# Mutating an antibody against beta-L-arabinobiosidase

The starting design was an antibody Fv, with a heavy chain (HC) and a light chain (LC), directed at part of beta-L-arabinobiosidase (HypBA2) from Bifidobacterium longum subsp. longum. All structures and binding effects here came from computation, not experiment.

Target sequence: TNVDSASKSTTNVAKDADVTGTTYAEKDTNYPAKNAVDGKTVMESFWGTKGSENKTDTLNIKFKDGKQKIDDIRLYFYQSSSSQTISGYAEPANYKLEYQKDDGTWAPIADQVRTPNYAGANYNRIQFTPVETTTIRVTFTPQAGMAVGVKEIEAYNT

Starting design: VH: QVQLVQSGAEVKKPGASVKVSCKAFGYTFTGHYLHWVRQAPGQGLEWVGWINPNSGNTNYAQKFQGRVTMTRDTSISTAYMELSRLRSDDTAVYYCARVRWGYDAFDIWGQGTMVTVSS VL: DIQMTQSPSSVSASVGDRVTIACRASESISSYLNWYQQRPGKAPQLLIYAASRLQSGVPSRFSGSGSGTDFTLTINSLQPEDFATYYCQQSWYYPWTFGGGTKLEIK

This is the structural model for those sequences.
């Protein structure tokens, strides 16, 4: 019906991504980096930074299928509460989104529209001018005295 | 047409407080953080902190913690910075500046408010 | 805190000259380095963001380069309106910090 072959994808290209290069991952623990890309937003499947002595921690996402065009990232944070009982987690105070250029260097993802315009506890949608890349990374600054938990990061071409 | 317009110059004595206003025009006030940056006469630029106009949350440089309070009134698209227990070395031009997400740079600056602290 | 070291602190140059200003961060800031121009008595204005990207309306004679810790601002074919003070600034980690400035004066 449509002659335009450039239709937008509904596929989450970050699912099952290679997360090696992430700055903190607990060995043999419940909260490894792979939990942020397993396609689950349930409370027990998150990457957790509790115990990290780093000022910031970076989640590195190398797409399974190589170079992808993306314009939409979704972040889901774990926040400790009466119903999410693993303690010490709150949404980050700040997060930086970067993509890897063909020459291996990193650049900020520019022209971001964030909904909400702060790190929300559940769902955070970040829309931007499309980039083509094999790898994104997100660097988190935690709130004082807290750790960062990422239930999922998703990436789309919308 | 996007602009930030600040309140006028202030002269204060040591120990007093000052409150500087910053009114936004031409963009959605709650959609961007506002930062405050100061510059003592003949000197460089020094970051004071930011406010998220949507939530009211703030982050202050440690040097100013306990003396600075940043607030806003979203009904009039205006941010405020109040600095208390003023000293002579607080004499500076105080700027508000807008940050846009992504490149995290100050893309729009107010014209500045001179605050002079003299005995 | 991330310290930003800017050099030189001043430079004397003629219209038409090429000027290079250096900025060094005390730790990696990726590409989160911005350059501002401040004319006497005026607020700073953004020139370069993300180390190398020109702000809208900035003449192409301005360019930026670098990543990590070492950055430069280059002004090719200096014009009379370019005599001002230039500041680098990192936006990687709070507190955001500025270089000490470079005053560009007419020779």
């Amino acid at each position: 019906t449509n002659v335009d072959s450039a239709s937008k994808s509904t596929t989450n290209v970050a699912k099952d991504a290679d997360v090696t290069g992430t700055t903190y991952a607990e060995k043999d623990t419940n909260y490894p980096a792979k939990n942020a890309v397993d396609g689950k937003t349930v409370m027990e499947s998150f990457w957790g930074t509790k115990g990290s002595e780093n000022k910031t921690d970076t989640l590195n996402i190398k797409f399974k299928d190589g170079k992808q065009k993306i314009d939409d990232i979704r972040l889901y944070f774990y926040q400790s509460s009466s119903s999410q009982t693993i303690s010490g987690y709150a949404e980050p105070a700040n997060y930086k989104l970067e993509y890897q250029k063909d020459d291996g260097t990193w650049a900020p993802i520019a022209d971001q529209v964030r909904t909400p315009n702060y790190a929300g506890a559940n769902y955070n949608r970040i829309q931007f001018t499309p980039v083509e890349t094999t790898t994104i990374r997100v660097t988190f600054t935690p709130q004082a005295g807290m750790a960062v938990g990422v239930k999922e990061i998703e990436a789309y071409n919308t | 047409q996007v602009q930030l317009v600040q309140s006028g110059a202030e002269v204060k004595k040591p120990g007093a407080s000052v409150k500087v206003s910053c009114k936004a025009f031409g963009y959605t006030f709650t959609g961007h953080y506002l930062h405050w940056v100061r510059q003592a006469p003949g000197q460089g630029l020094e970051w004071v902190g930011w406010i998220n106009p949507n939530s009211g949350n703030t982050n202050y440089a440690q040097k100013f913690q306990g003396r600075v309070t940043m607030t806003r009134d979203t009904s009039i698209s205006t941010a405020y910075m109040e600095l208390s227990r003023l000293r002579s070395d607080d004499t500076a031009v105080y700027y508000c500046a807008r940050v846009r997400w992504g490149y995290d740079a100050f893309d729009i600056w107010g014209q500045g408010t001179m605050v002079t602290v003299s005995s | 805190d991330i310290q930003m070291t800017q050099s030189p602190s001043s430079v004397s140059a003629s219209v038409g000259d090429r000027v290079t200003i250096a900025c060094r961060a005390s730790e990696s800031i990726s590409s989160y380095l911005n350059w501002y121009q401040q004319r006497p008595g005026k607020a700073p204005q953004l020139l370069i963001y993300a180390a190398s990207r020109l702000q809208s309306g900035v003449p192409s004679r301005f360019s930026g380069s670098g990543s990590g810790t070492d950055f430069t601002l280059t002004i090719n074919s200096l014009q009379p309106e370019d005599f001002a003070t230039y500041y680098c600034q990192q936006s990687w980690y709070y507190p955001w910090t500025f270089g000490g400035g470079t005053k560009l004066e007419i020779k």

Numbering is sequential along each chain, and residues without an HC or LC label belong to the target.

The LC lay across the target's strands. LC Tyr32 rested against Lys96, Glu98 and Pro108, LC Trp92 covered Lys96 and Thr139, and LC Tyr93 reached a loop at Lys55 and Thr56. HC Asp104 formed a salt bridge with Lys96, while HC Trp101 met Arg114 and Asn117.

1. HC N54T with LC W92V was predicted to bind far worse than the start, which remained the parent, or best design so far. HC Asn54 had only grazed Asn117 and Tyr118, whereas LC Trp92 had offered Lys96 and Thr139 a broad ring. Losing that ring was a plausible cause, but the mutations came together and the candidate could not be placed reliably.

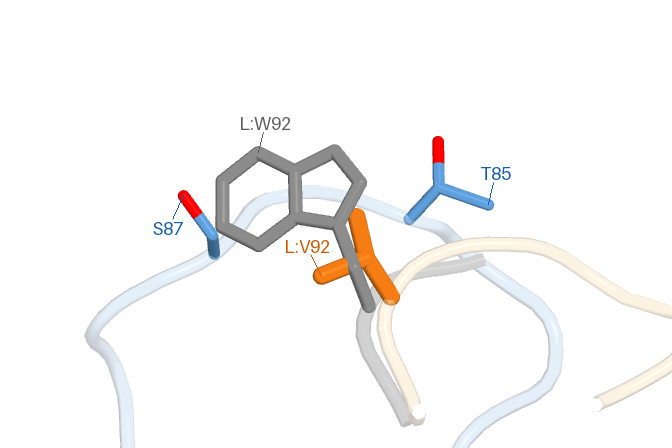
LC W92V near target Thr85 and Ser87, with the old binder overlaid on the new pose (old side chain gray, new orange, target blue). In every panel, a dashed line is a polar contact in that particular model; the discussion ignores those that don't recur across predictions.

2. HC N57D with HC R100P was predicted to be neutral, and the parent stayed. Neither position, in CDR-H2 and CDR-H3 respectively, touched the target consistently before or after, which may explain why such different side chains were tolerated.

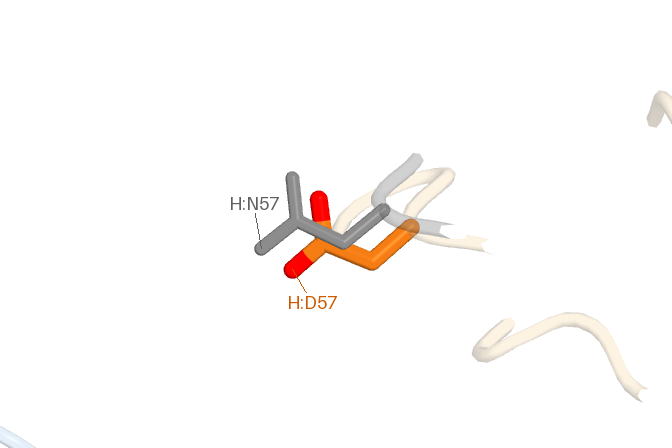
HC N57D, with no target residue near enough to draw.

3. HC W101Y with LC Y93T was expected to help, and this candidate became the parent. HC Tyr101 lay against Asn117 and Tyr118 instead of Arg114 and Asn117, while LC Thr93 largely let go of Lys55 and Thr56. In CDR-H1, HC His32 and the backbone of HC Gly31 gained hydrogen bonds to Asn117, and HC Tyr33 met Tyr118. The smaller side chains may have let the HC settle onto this loop, though neither could be credited alone.

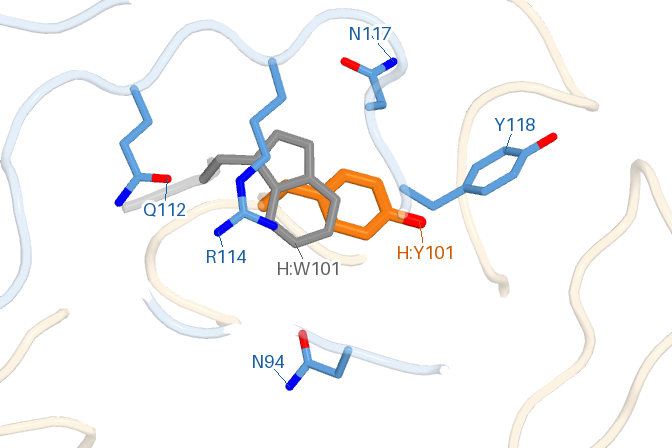
HC W101Y among target Arg114, Asn117 and Tyr118.

4. With HC Y101I, LC S31F and LC Y32F, computed binding went down. HC Ile101 traded Tyr118 for Arg114, and HC His32 lost its hydrogen bond to Asn117. In CDR-L1, LC Phe31 added contacts with Glu98 and Ala107, but LC Phe32, lacking the hydroxyl, kept only Lys96. The added greasy surface apparently did not repay these losses, and the candidate was dropped.

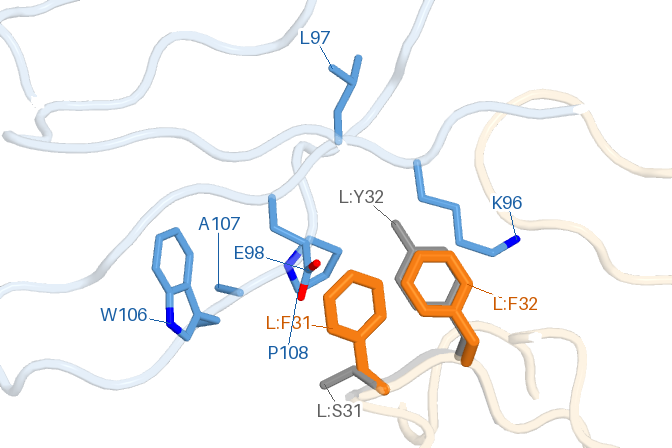
LC S31F and Y32F beside target Lys96, Glu98, Ala107 and Pro108.

5. HC H32Y with HC R100W left computed binding about the same and was not kept. HC Tyr32 leaned on Asn117 where histidine had made a hydrogen bond, and HC Trp100, like the arginine, found no steady partner. Hydrogen bonds to Ala93 and Tyr118 were also lost while HC Tyr33 gained packing against Ala93, perhaps an even exchange.

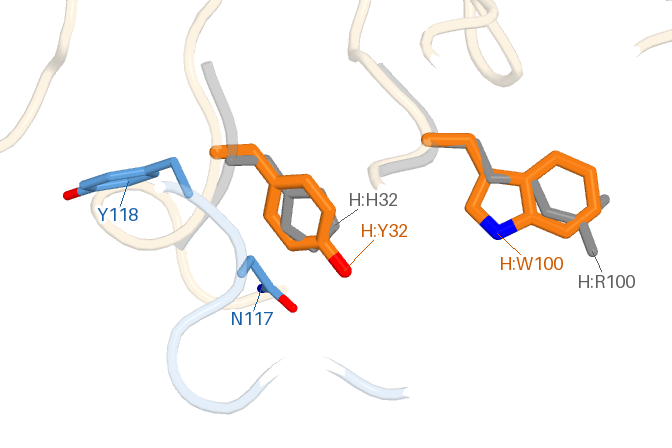
HC H32Y and R100W with target Asn117 and Tyr118.

6. HC H32Y, R100W and Y101H together were predicted to bind slightly better, and all were carried forward. Only HC His101 distinguished this candidate from the previous one, pointing to it as the source of the small gain. Its compact polar ring may suit the amide of Asn117, but it touched Asn117 and Tyr118 just as tyrosine had, so the contacts offered no clear explanation.

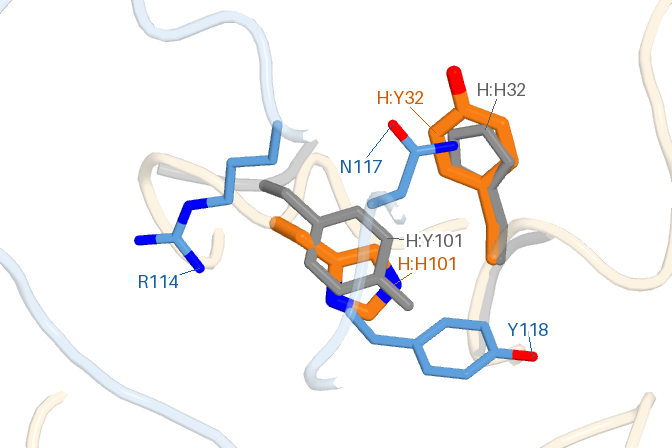
HC Y101H and H32Y near target Arg114, Asn117 and Tyr118.

7. HC Y33A with HC H101Y was predicted to be neutral, leaving the parent in place. HC Ala33 gave up the tyrosine's contact with Tyr118 and its hydrogen bond to the Ala93 backbone, while HC Tyr101 stayed on Asn117 and Tyr118. New interactions may have compensated: HC Asn54 engaged Tyr118, and LC Arg53 formed a salt bridge with Asp111.

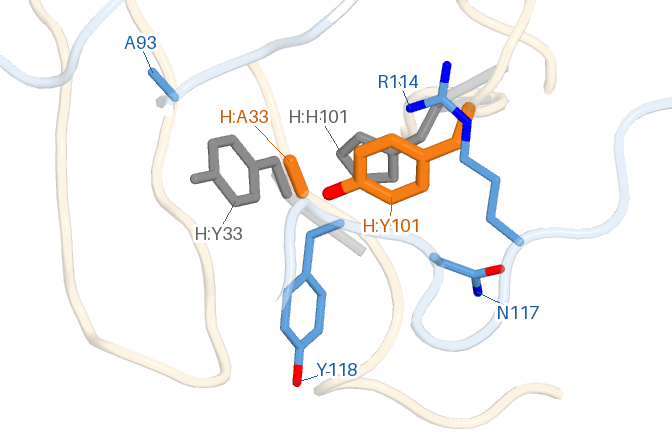
HC H101Y and Y33A with target Ala93, Arg114, Asn117 and Tyr118.

8. HC G31S, Y33F and N52H were predicted to be strongly deleterious together and were discarded. HC Ser31 lacked the glycine's backbone hydrogen bond to Asn117. HC Phe33 and HC His52 still touched Tyr118, but lost hydrogen bonds to Ala93 and Tyr118, respectively. Backbone bonds from HC Thr30 to Tyr118 and LC Tyr94 to Lys55 also vanished, suggesting that a wider polar network had loosened.

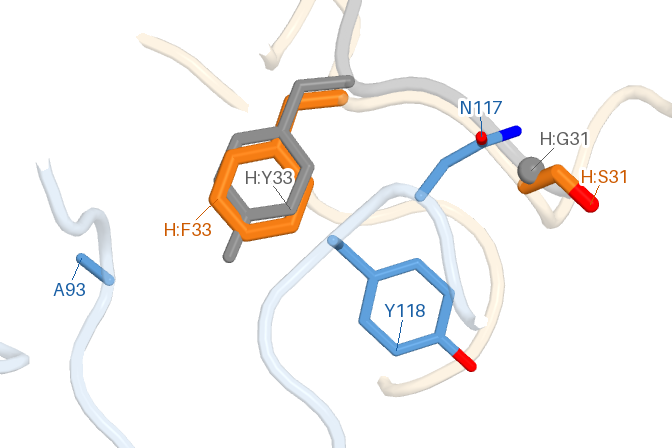
HC Y33F and G31S beside target Ala93, Asn117 and Tyr118.

9. The combination of HC H101Y, HC G102A and LC W96Y was expected to hurt slightly, so the parent stayed. HC Ala102 sat against Gln112, which glycine had only skimmed, and LC Tyr96 came just within reach of Asn94 and Lys96. HC Tyr101 added Arg114, but HC Tyr32 lost its packing against Asn117 and HC Asn52 against Tyr118. The larger ring may have nudged its neighbors in this setting.

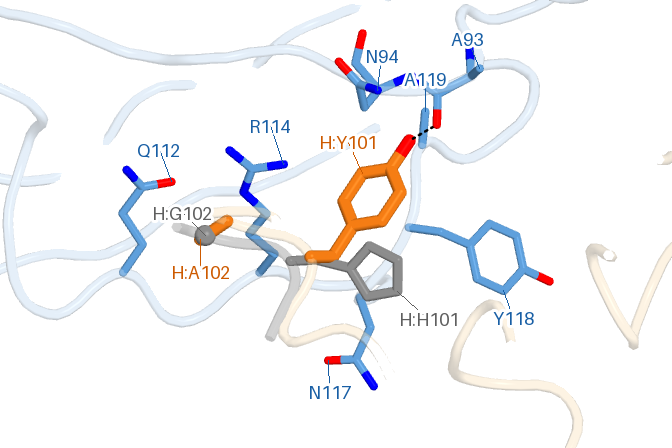
HC H101Y and G102A among target Gln112, Arg114, Asn117 and Tyr118.

10. With HC G31S, L34M and G102A plus LC W96Y, computed binding went up slightly, giving a new parent. HC Ala102 and LC Tyr96 repeated their contacts from candidate 9, now with HC His101 retained, and LC Trp92 gained a backbone hydrogen bond to Lys96. HC Ser31 preserved the backbone bond to Asn117, while HC Met34 made no steady contact. The added methyl group against Gln112 may have contributed, but it was not tested alone.

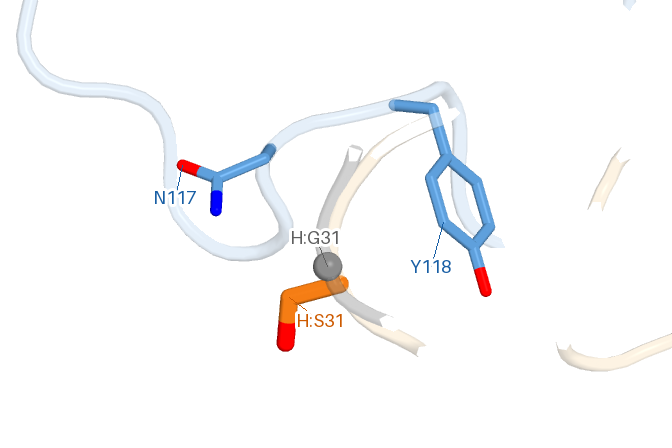
HC G31S next to target Asn117 and Tyr118.

11. HC S31G, M34L and V99I were predicted to be neutral as a set and were not adopted. HC Gly31 bonded to Asn117 through its backbone just as serine had, and the other two positions stayed off the interface. This suggested that the two reversed mutations had mattered little to the preceding gain.

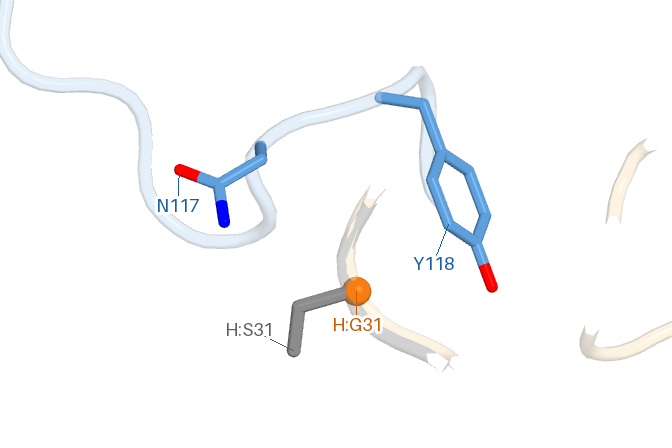
HC S31G next to target Asn117 and Tyr118.

12. HC Y33F, N52H and V99I left computed binding essentially unchanged, and the parent stood. Both new rings kept contact with Tyr118. Backbone bonds to Asn117 and Lys96 were lost, but HC Tyr32 gained a hydrogen bond to Asn117 and HC Asn54 one to Tyr118. This design contained all the mutations of candidate 8, so that earlier penalty seemed to depend on the surrounding sequence.

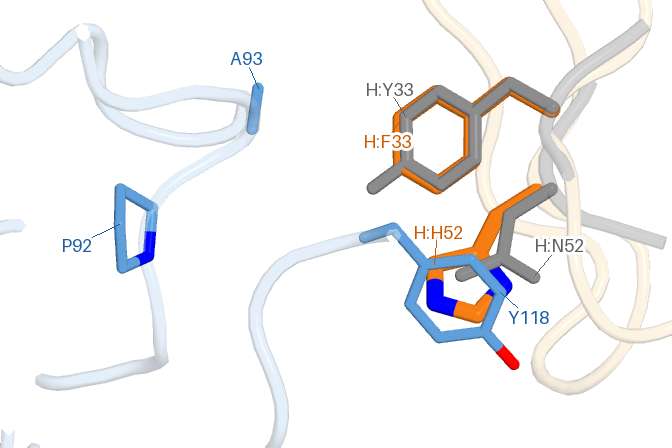
HC Y33F and N52H near target Pro92, Ala93 and Tyr118.

13. HC Y33I with HC H101T was predicted to bind slightly worse and was set aside. HC Ile33 still met Tyr118, but HC Thr101 only brushed the loop that histidine had rested on. Threonine may have been too short. HC Asn54 and LC Arg53 gained the same interactions as in candidate 7, apparently without fully compensating.

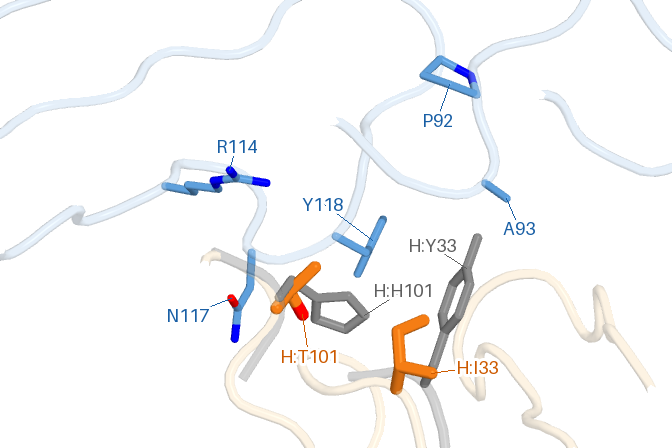
HC H101T and Y33I with target Ala93, Arg114, Asn117 and Tyr118.

14. LC S30V with LC R53I was predicted to be neutral and was not retained. LC Val30 exchanged the serine's hydrogen bond to Glu98 for nonpolar contact with Trp106, while LC Tyr32 picked up a bond to Glu98, possibly offsetting the loss. LC Ile53, like the arginine, hardly reached Ala110.

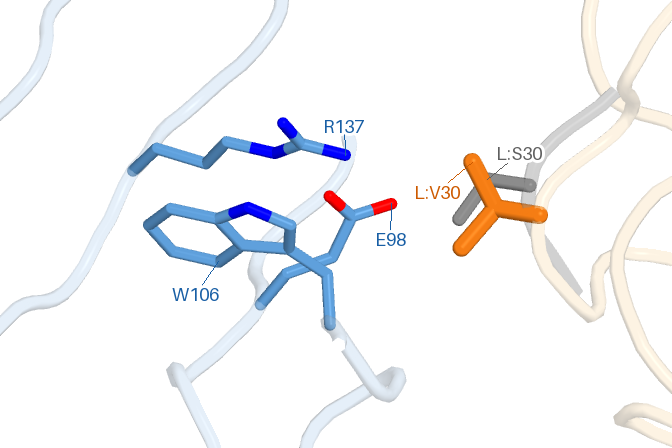
LC S30V beside target Glu98, Trp106 and Arg137.

The best design was candidate 10, which had a confidently modelled interface and was predicted to bind far better than the start. It carried HC G31S, H32Y, L34M, R100W, W101H and G102A, with LC Y93T and W96Y.

Final design: VH: QVQLVQSGAEVKKPGASVKVSCKAFGYTFTSYYMHWVRQAPGQGLEWVGWINPNSGNTNYAQKFQGRVTMTRDTSISTAYMELSRLRSDDTAVYYCARVWHAYDAFDIWGQGTMVTVSS VL: DIQMTQSPSSVSASVGDRVTIACRASESISSYLNWYQQRPGKAPQLLIYAASRLQSGVPSRFSGSGSGTDFTLTINSLQPEDFATYYCQQSWTYPYTFGGGTKLEIK

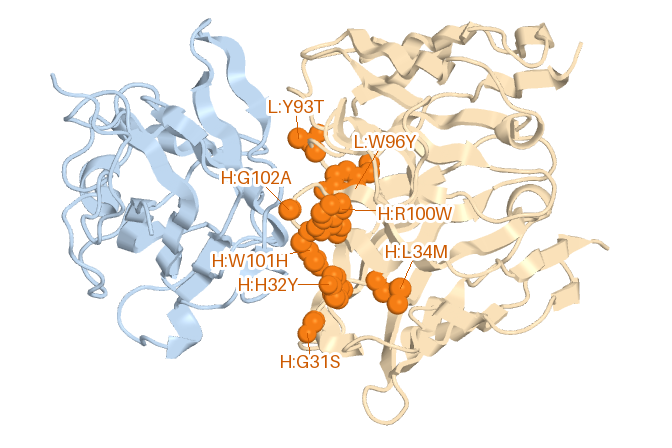
The final complex, with the target pale blue, the binder pale orange and side chains that differ from the start as orange spheres.

Overall, the predictions favored a binder that enclosed the target's Asn117 and Tyr118, using backbone hydrogen bonds from HC positions 30 and 31 and a modest ring at HC 101, where histidine had a slight edge over tyrosine. Nearby, small HC Ala102 and aromatic HC Tyr103 lay against Gln112, with HC Tyr103 also bonding to the target backbone. On the strands, the favored designs kept the aromatic LC Tyr32 and LC Trp92 around Lys96.

HC positions 33, 57, 99 and 100 and LC positions 30 and 53 each tolerated change in at least one setting. The predictions argued against combinations that put isoleucine or threonine at HC 101, shrank LC Trp92, removed the hydroxyl of LC Tyr32, or stripped several hydrogen bonds from Asn117 and Tyr118 without replacing them.